Student: How does a nanobody grip a site where strands offer backbone groups and greasy side chains, beside helices studded with charges? The target is a DUF1652 domain-containing protein from Pseudomonas.

Target: MLSTLELRHLIESAFLPLSCECRIDPGGSLHAQIFEPVTGRVELLVTGIPASSLSGNLAITKLIGDIRHDLKATHERRGLQRIR

Starting nanobody: DVQLVESGGGLVQPGGSLRLSCAASGFISSINFMGWFRQAPGKEREFIGAIDIRGGSTFYAVSVKGRFTISRDNSKNTLYLQMNSLRPEDTAVYYCAAERGPIRLVIDEYDYWGQGTLVTVSS

The two are predicted to dock like this:
Amino acid sequence: MLSTLELRHLIESAFLPLSCECRIDPGGSLHAQIFEPVTGRVELLVTGIPASSLSGNLAITKLIGDIRHDLKATHERRGLQRIR
Amino acid sequence: DVQLVESGGGLVQPGGSLRLSCAASGFISSINFMGWFRQAPGKEREFIGAIDIRGGSTFYAVSVKGRFTISRDNSKNTLYLQMNSLRPEDTAVYYCAAERGPIRLVIDEYDYWGQGTLVTVSS
């Protein structure tokens, strides 16, 4: 069973080269802000995830995968929108 | 339909403070996020910060963290941006935005936007 510090570290390290600031509030909700470290541009906010739902390796892997998918989709949309 | 109206912009000296308001009206019961953005002349729109309405969690861009505070008056459906220690580089049109969307929010994809309020920081 991961501690809150271990869970935060795992998630924060999962999105390199993008930076991730992850916190778990006293109510047990996980929040993350994923941003481009050179410019500071925030790419994605994750909020309201119960840390109790992240008790297993599969749940954590799924969350990370879902976030990576969203980040890839956002990048593709920006590529299309640059023509505008 | 959701309408957002910003107010509170104006001219302020460096080091000063200003509080912006965003009044939300219409079908707002399903709004999950509200946020502030700004756009200076000739620059891209920049994310300032956001609040998750459901739990009250706040997020801030690095450029404003520690100086700006987001809060909300639930009884008035009004979002606030308290801006302290203002600098000339904070000069911009400030926009309020709202989103009905899911737990994960792509920053550039808010559904509803206000028309903006101008903040000028100059001596």

Tutor: It must replace the water that polar groups lose on burial while fitting the nonpolar surface. Every structure and outcome here reflects a computer prediction of the interface, with nothing measured at the bench. Each mutant is built on, and compared with, the best design so far, the incumbent.

Student: What do the binder substitutions Asp52Ser, Ser57Lys and Leu105His do?

Tutor: The starting design cannot be placed reliably on the target, so its contacts are unknown. This mutant is inferior by the score, and its own placement is too uncertain to say why.

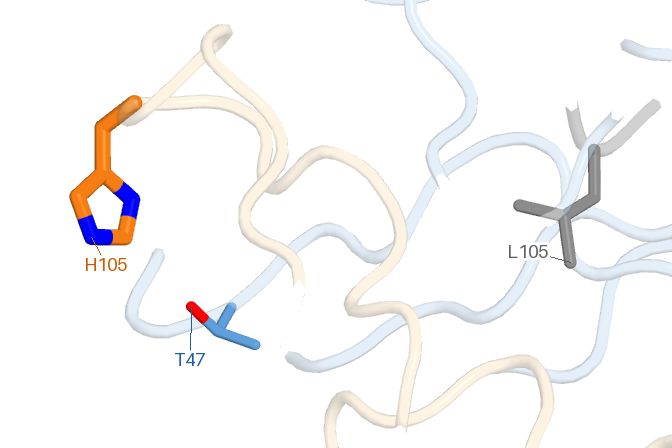
Leu105His near target Thr47, with the old binder overlaid on the new pose, the old side chain gray, the new orange and the target blue. The close-ups each come from a single predicted structure, whose polar contacts are dashed; some don't hold up in repeat predictions, and the text doesn't count them.

Student: And Ile103His alone, in CDR3?

Tutor: The score is about level, so the incumbent stays. His103 pairs backbones with target Thr47, makes a further hydrogen bond to that backbone and touches target Ile49, without evident benefit.

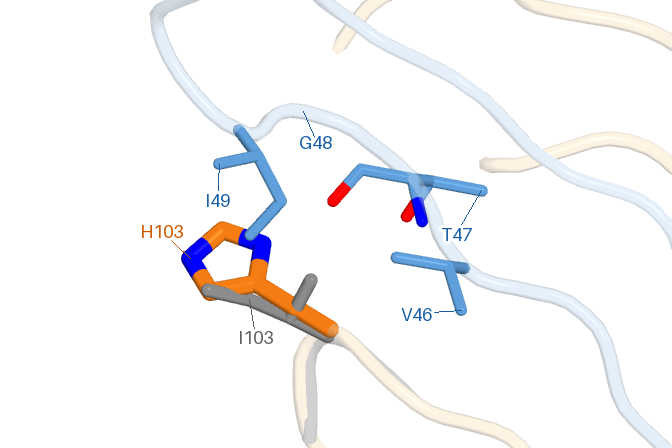
Ile103His with target Thr47, Gly48 and Ile49.

Student: What about Asn32Arg, Asp52Asn and Leu105Gly, one in each CDR?

Tutor: That is a poorer predicted binder, with no dependable contacts to interpret.

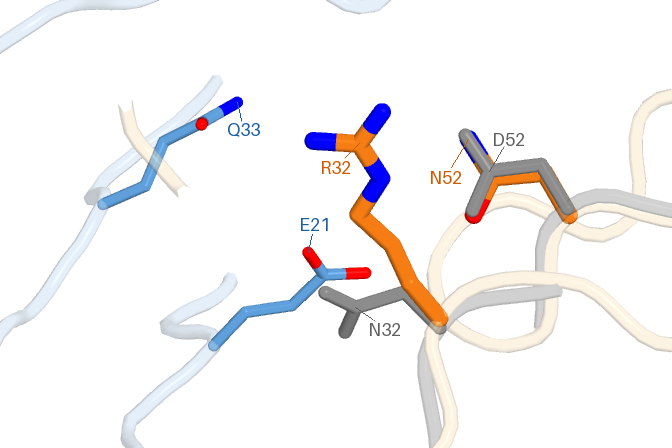
Asp52Asn and Asn32Arg near target Glu21 and Gln33, with the old binder overlaid.

Student: Arg104Gly by itself?

Tutor: It is predicted to be harmful. Losing the charge or loosening CDR3 could matter, but no trustworthy pose supports either guess.

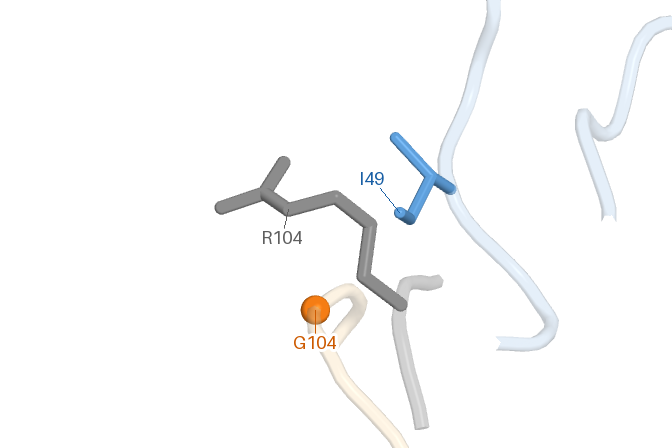
Arg104Gly near target Ile49, with the old binder overlaid.

Student: Phe59Tyr adds a hydroxyl in CDR2. How does it fare?

Tutor: It is predicted to bind more weakly. Its placement is unsettled, leaving the cause open.

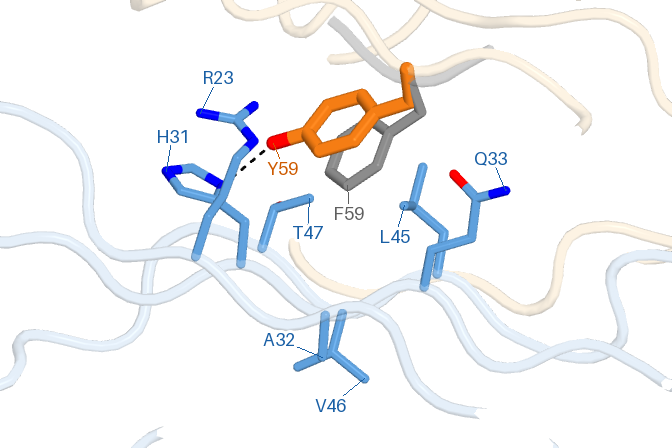
Phe59Tyr with target His31, Gln33 and Leu45.

Student: Arg54Phe, Arg104Met and Ile107Pro together?

Tutor: They are inferior by the score. Two positive charges and a backbone NH disappear, but none can be singled out.

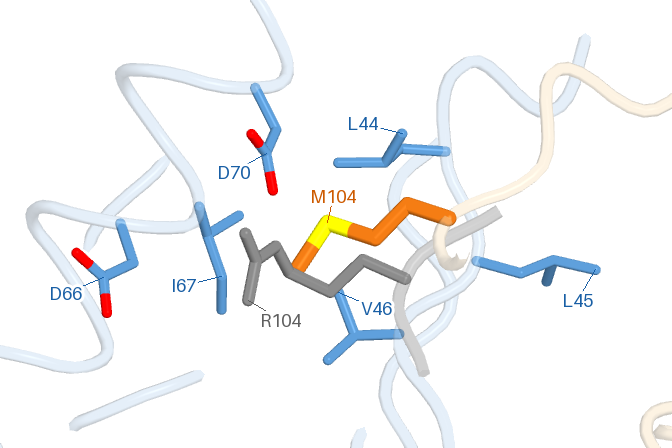
Arg104Met with target Asp66, Ile67 and Asp70.

Student: How about Asp52Gly, Ile103Leu and Arg104Gln?

Tutor: Predicted binding weakens, again without a reliable pose.

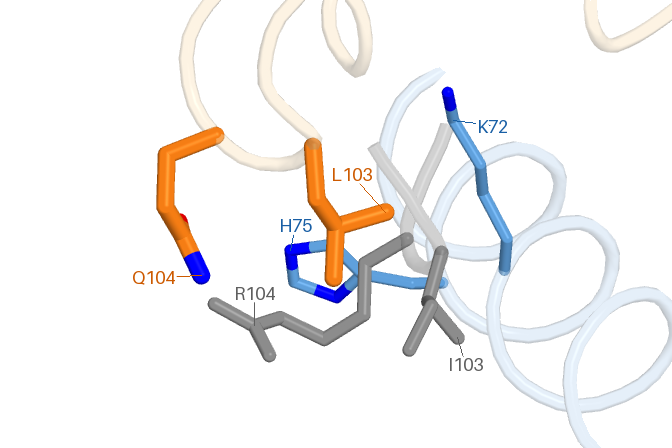
Ile103Leu and Arg104Gln near target Lys72 and His75, with the old binder overlaid.

Student: And Asp52Ser, Ile103Asn and Val106His?

Tutor: The set is predicted to be harmless, but it brings neither a gain nor a settled pose and is not kept.

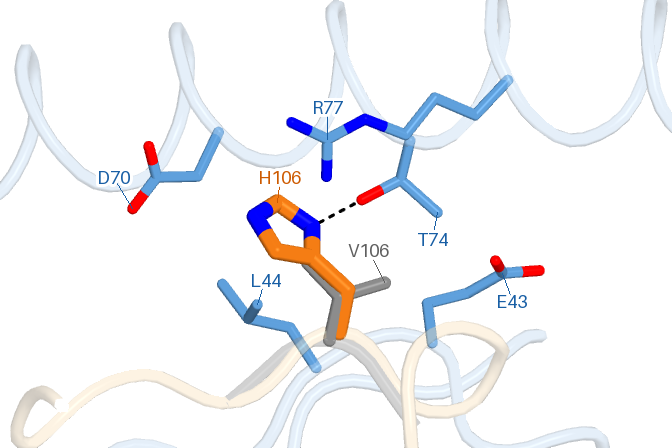
Val106His with target Leu44, Asp70 and Thr74.

Student: What comes of Ser57Asp, Ile103Tyr and Arg104Ser?

Tutor: A poorer predicted binder, which the uncertain structure cannot explain.

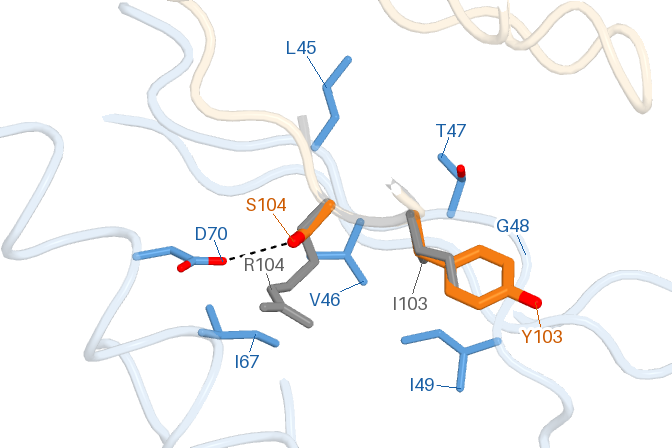
Ile103Tyr and Arg104Ser with target Thr47, Ile49 and Asp70.

Student: And Ser57Val alone, in CDR2?

Tutor: The modelled interface improves, making this the incumbent. The binder now has a credible pose, with Val57 against target His31. A small nonpolar group may cover that ring better than serine does. Lysine and aspartate here appear only in losing combinations.

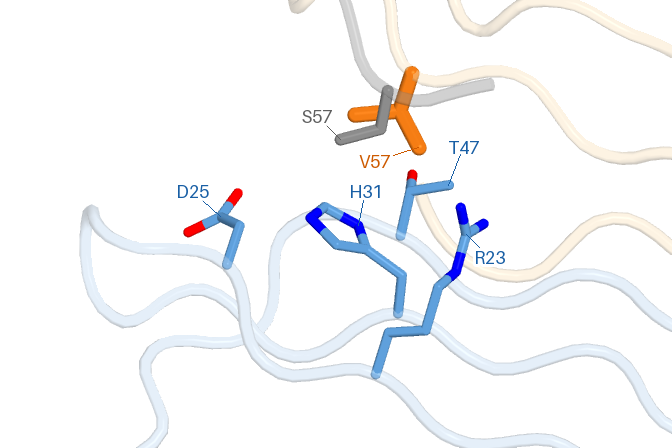
Ser57Val with target Arg23, Asp25 and His31.

Student: On that background, what of Ile103His, Leu105Met and Val106Leu?

Tutor: In the incumbent, Ile103 and Leu105 pair backbones with target Thr47 and Leu45 respectively. Ile103 also touches target Ile49, while Val106 meets target Leu44 and Thr74. The score hardly moves, so nothing is kept. Both pairings persist, His103 adds a hydrogen bond to target Thr47 and contact with Gly48, and Leu106 trades target Thr74 for Asp70. Backbone pairing apparently tolerates different side chains.

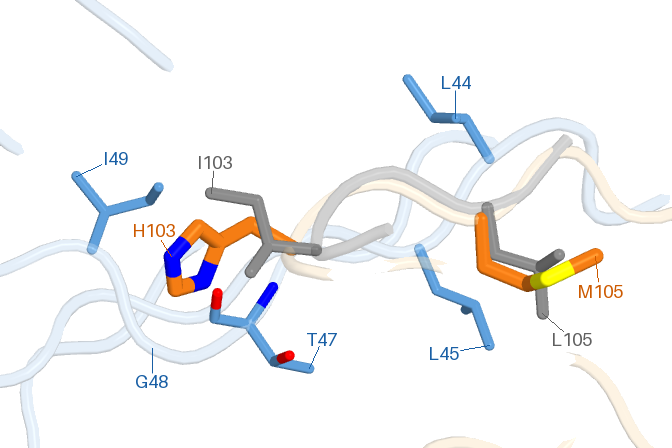
Ile103His and Leu105Met with target Leu45, Thr47 and Ile49.

Student: Phe33Met, Asp52Gly and Leu105Gln?

Tutor: Phe33 and Asp52 both rest on target Thr47, Asp52 with a hydrogen bond, and Leu105 pairs with target Leu45. The modelled interface deteriorates. Met33 reaches target Leu45 and Thr47, and Gln105 keeps the pairing, but Gly52 holds no lasting contact and binder Asp108 loses its salt bridge to target Arg78. Those polar losses may be responsible.

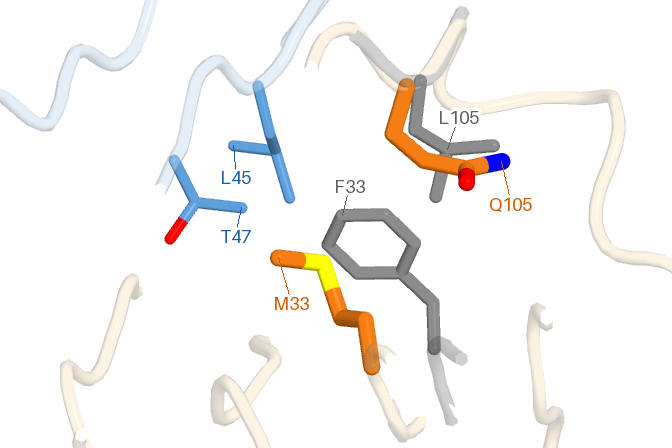
Leu105Gln and Phe33Met with target Leu45 and Thr47.

Student: What about Gly55Leu, Pro102Arg and Tyr110Phe?

Tutor: None of the old residues consistently touches the target. The mutant is predicted to bind far more tightly and becomes the incumbent. Leu55 lies against target Thr47, Arg102 grazes it, and Phe110 has no stable partner. Binder Phe47 and Val106 lose contact with target Leu45 and Leu44 respectively. These contacts do not explain so large a gain, though altered loop shape might.

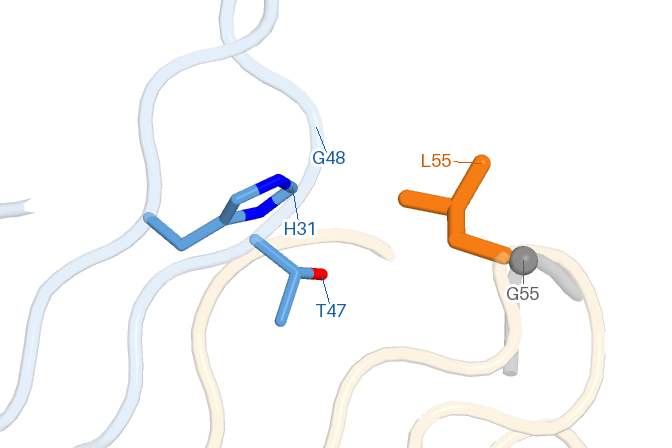
Gly55Leu with target His31, Thr47 and Gly48.

Student: And Asp52Asn, Leu105Gly and Asp108Tyr?

Tutor: Asp52 and Leu105 hold target Thr47 and Leu45 as before. Asp108 forms salt bridges with target Arg41 and Arg78, though it sits near the target's acidic Glu43. This is a far poorer predicted binder. Asn52 and Gly105 retain their hydrogen bonds, but Tyr108 merely leans on target Arg78, and binder Ile107 loses its backbone pairing with target Glu43. Losing the charge, perhaps along with glycine's flexibility, plausibly frays this end of CDR3.

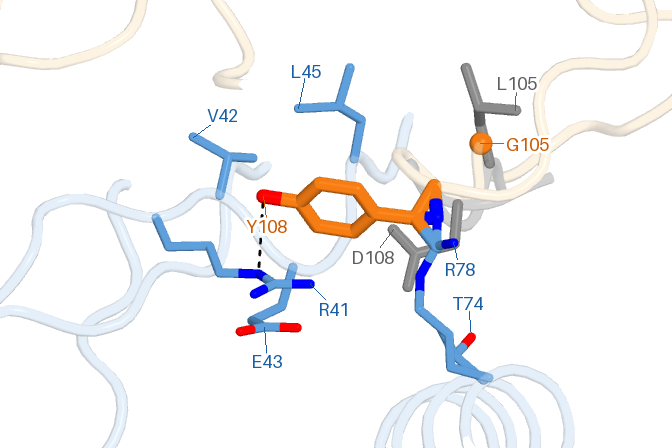
Asp108Tyr and Leu105Gly with target Arg41, Glu43, Leu45 and Arg78.

Student: How do Phe33Val, Glu99Asp and Ile103His fare?

Tutor: Phe33 touches target Thr47, Ile103 pairs with its backbone, and Glu99 has no regular partner. The mutant is superior by the score and is carried forward. Val33 only brushes target Thr47, and Asp99 remains unengaged. His103 keeps the pairing, adds hydrogen bonds to the backbone of target Thr47 and Gly48, and meets target Ile49. Other contacts shift: binder Arg104 gains target Ile67, for example, while Leu55 leaves target Thr47. Histidine's polar ring may contribute, but it gives no gain in earlier backgrounds, so it cannot take sole credit.

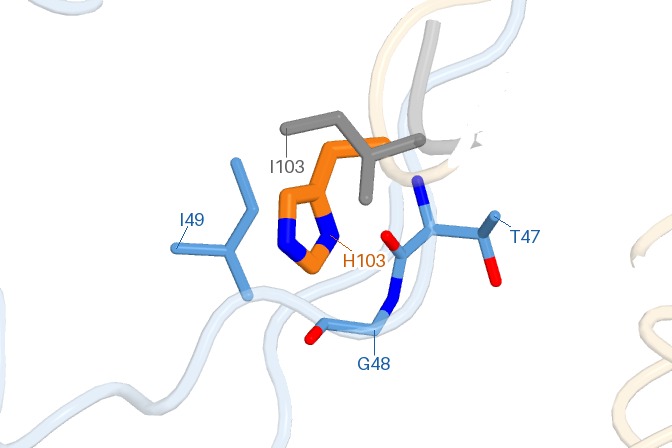
Ile103His with target Thr47, Gly48 and Ile49.

Student: Gly101Ser with Leu105Ile?

Tutor: Gly101 has no persistent contact, and Leu105 offers only its backbone to target Leu45. The pair is predicted to be helpful and joins the incumbent. Ile105 now adds packing against that leucine, although binder Lys65 loses a salt bridge to target Glu21. Beta-branched isoleucine favors strand geometry, and Ser101, still without a partner, might stiffen the loop. Either could account for the gain.

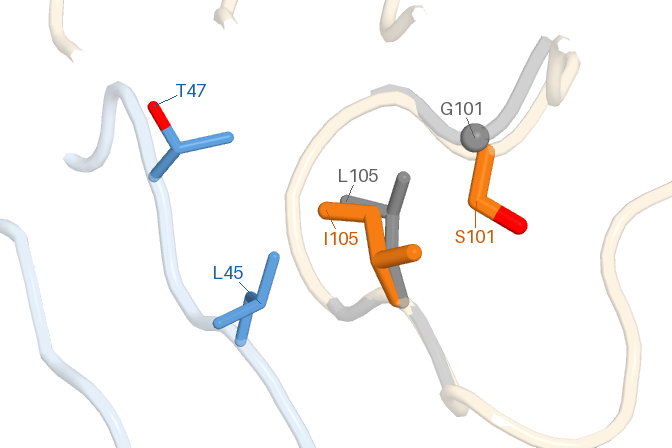
Leu105Ile and Gly101Ser with target Leu45 and Thr47.

Student: What about Asp52Leu, Phe59Met and Asp108Met?

Tutor: Asp52 hydrogen-bonds to target Thr47, and Phe59 covers target His31, Leu45 and Thr47. Asp108 engages target Arg41, Arg78 and Thr74. The modelled interface deteriorates sharply. Leu52 keeps contact but loses the hydrogen bond, Met59 touches only target His31 and Ala32, and Met108 holds nothing steadily. Nonpolar replacements probably cannot satisfy the aspartates' partners, though the lost ring may matter too.

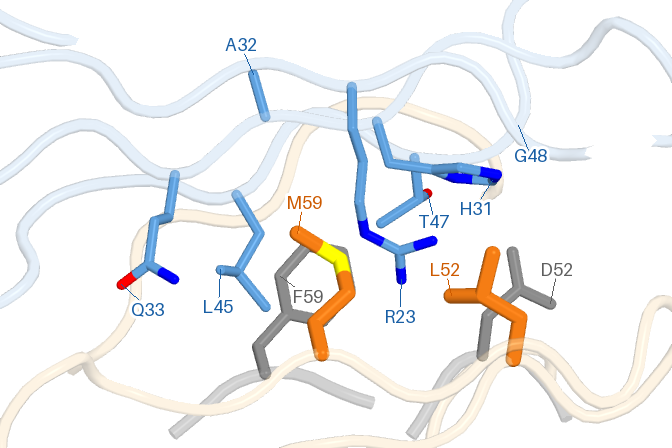
Phe59Met and Asp52Leu with target His31, Ala32, Leu45 and Thr47.

Student: Which design comes out best overall?

Tutor: The one carrying Phe33Val, Gly55Leu, Ser57Val, Glu99Asp, Gly101Ser, Pro102Arg, Ile103His, Leu105Ile and Tyr110Phe. It is a far better predicted binder than the start, with a confidently modelled interface.

Its sequence: DVQLVESGGGLVQPGGSLRLSCAASGFISSINVMGWFRQAPGKEREFIGAIDIRLGVTFYAVSVKGRFTISRDNSKNTLYLQMNSLRPEDTAVYYCAADRSRHRIVIDEFDYWGQGTLVTVSS

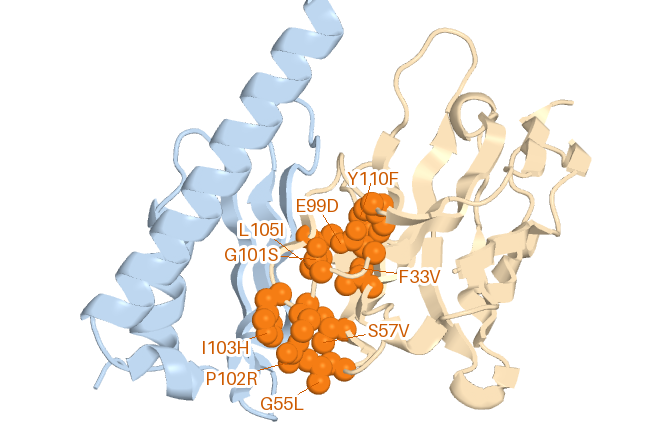
The final complex, with the target pale blue, the binder pale orange and side chains that differ from the start as orange spheres.

Student: So what does this target want from a binder?

Tutor: The predictions favor a CDR3 that runs along the target's strand, with His103, Ile105 and Ile107 pairing backbones with target Thr47, Leu45 and Glu43. Branched nonpolar side chains suit 105 and 107, and a hydrogen-bonding ring fits 103. Complementary charges flank this strand: binder Arg104 meets target Asp70, Asp108 meets target Arg41 and Arg78, and Glu109 meets target Arg77.

In CDR2, they favor a small hydrophobe at 57 and phenylalanine at 59 against target His31, with Asp52 hydrogen-bonding to target Thr47. They argue against glycine at 104 and tyrosine at 59, each tried alone on the starting design. They also argue against removing the charge at 108, a change shared by both steep declines, though never made in isolation.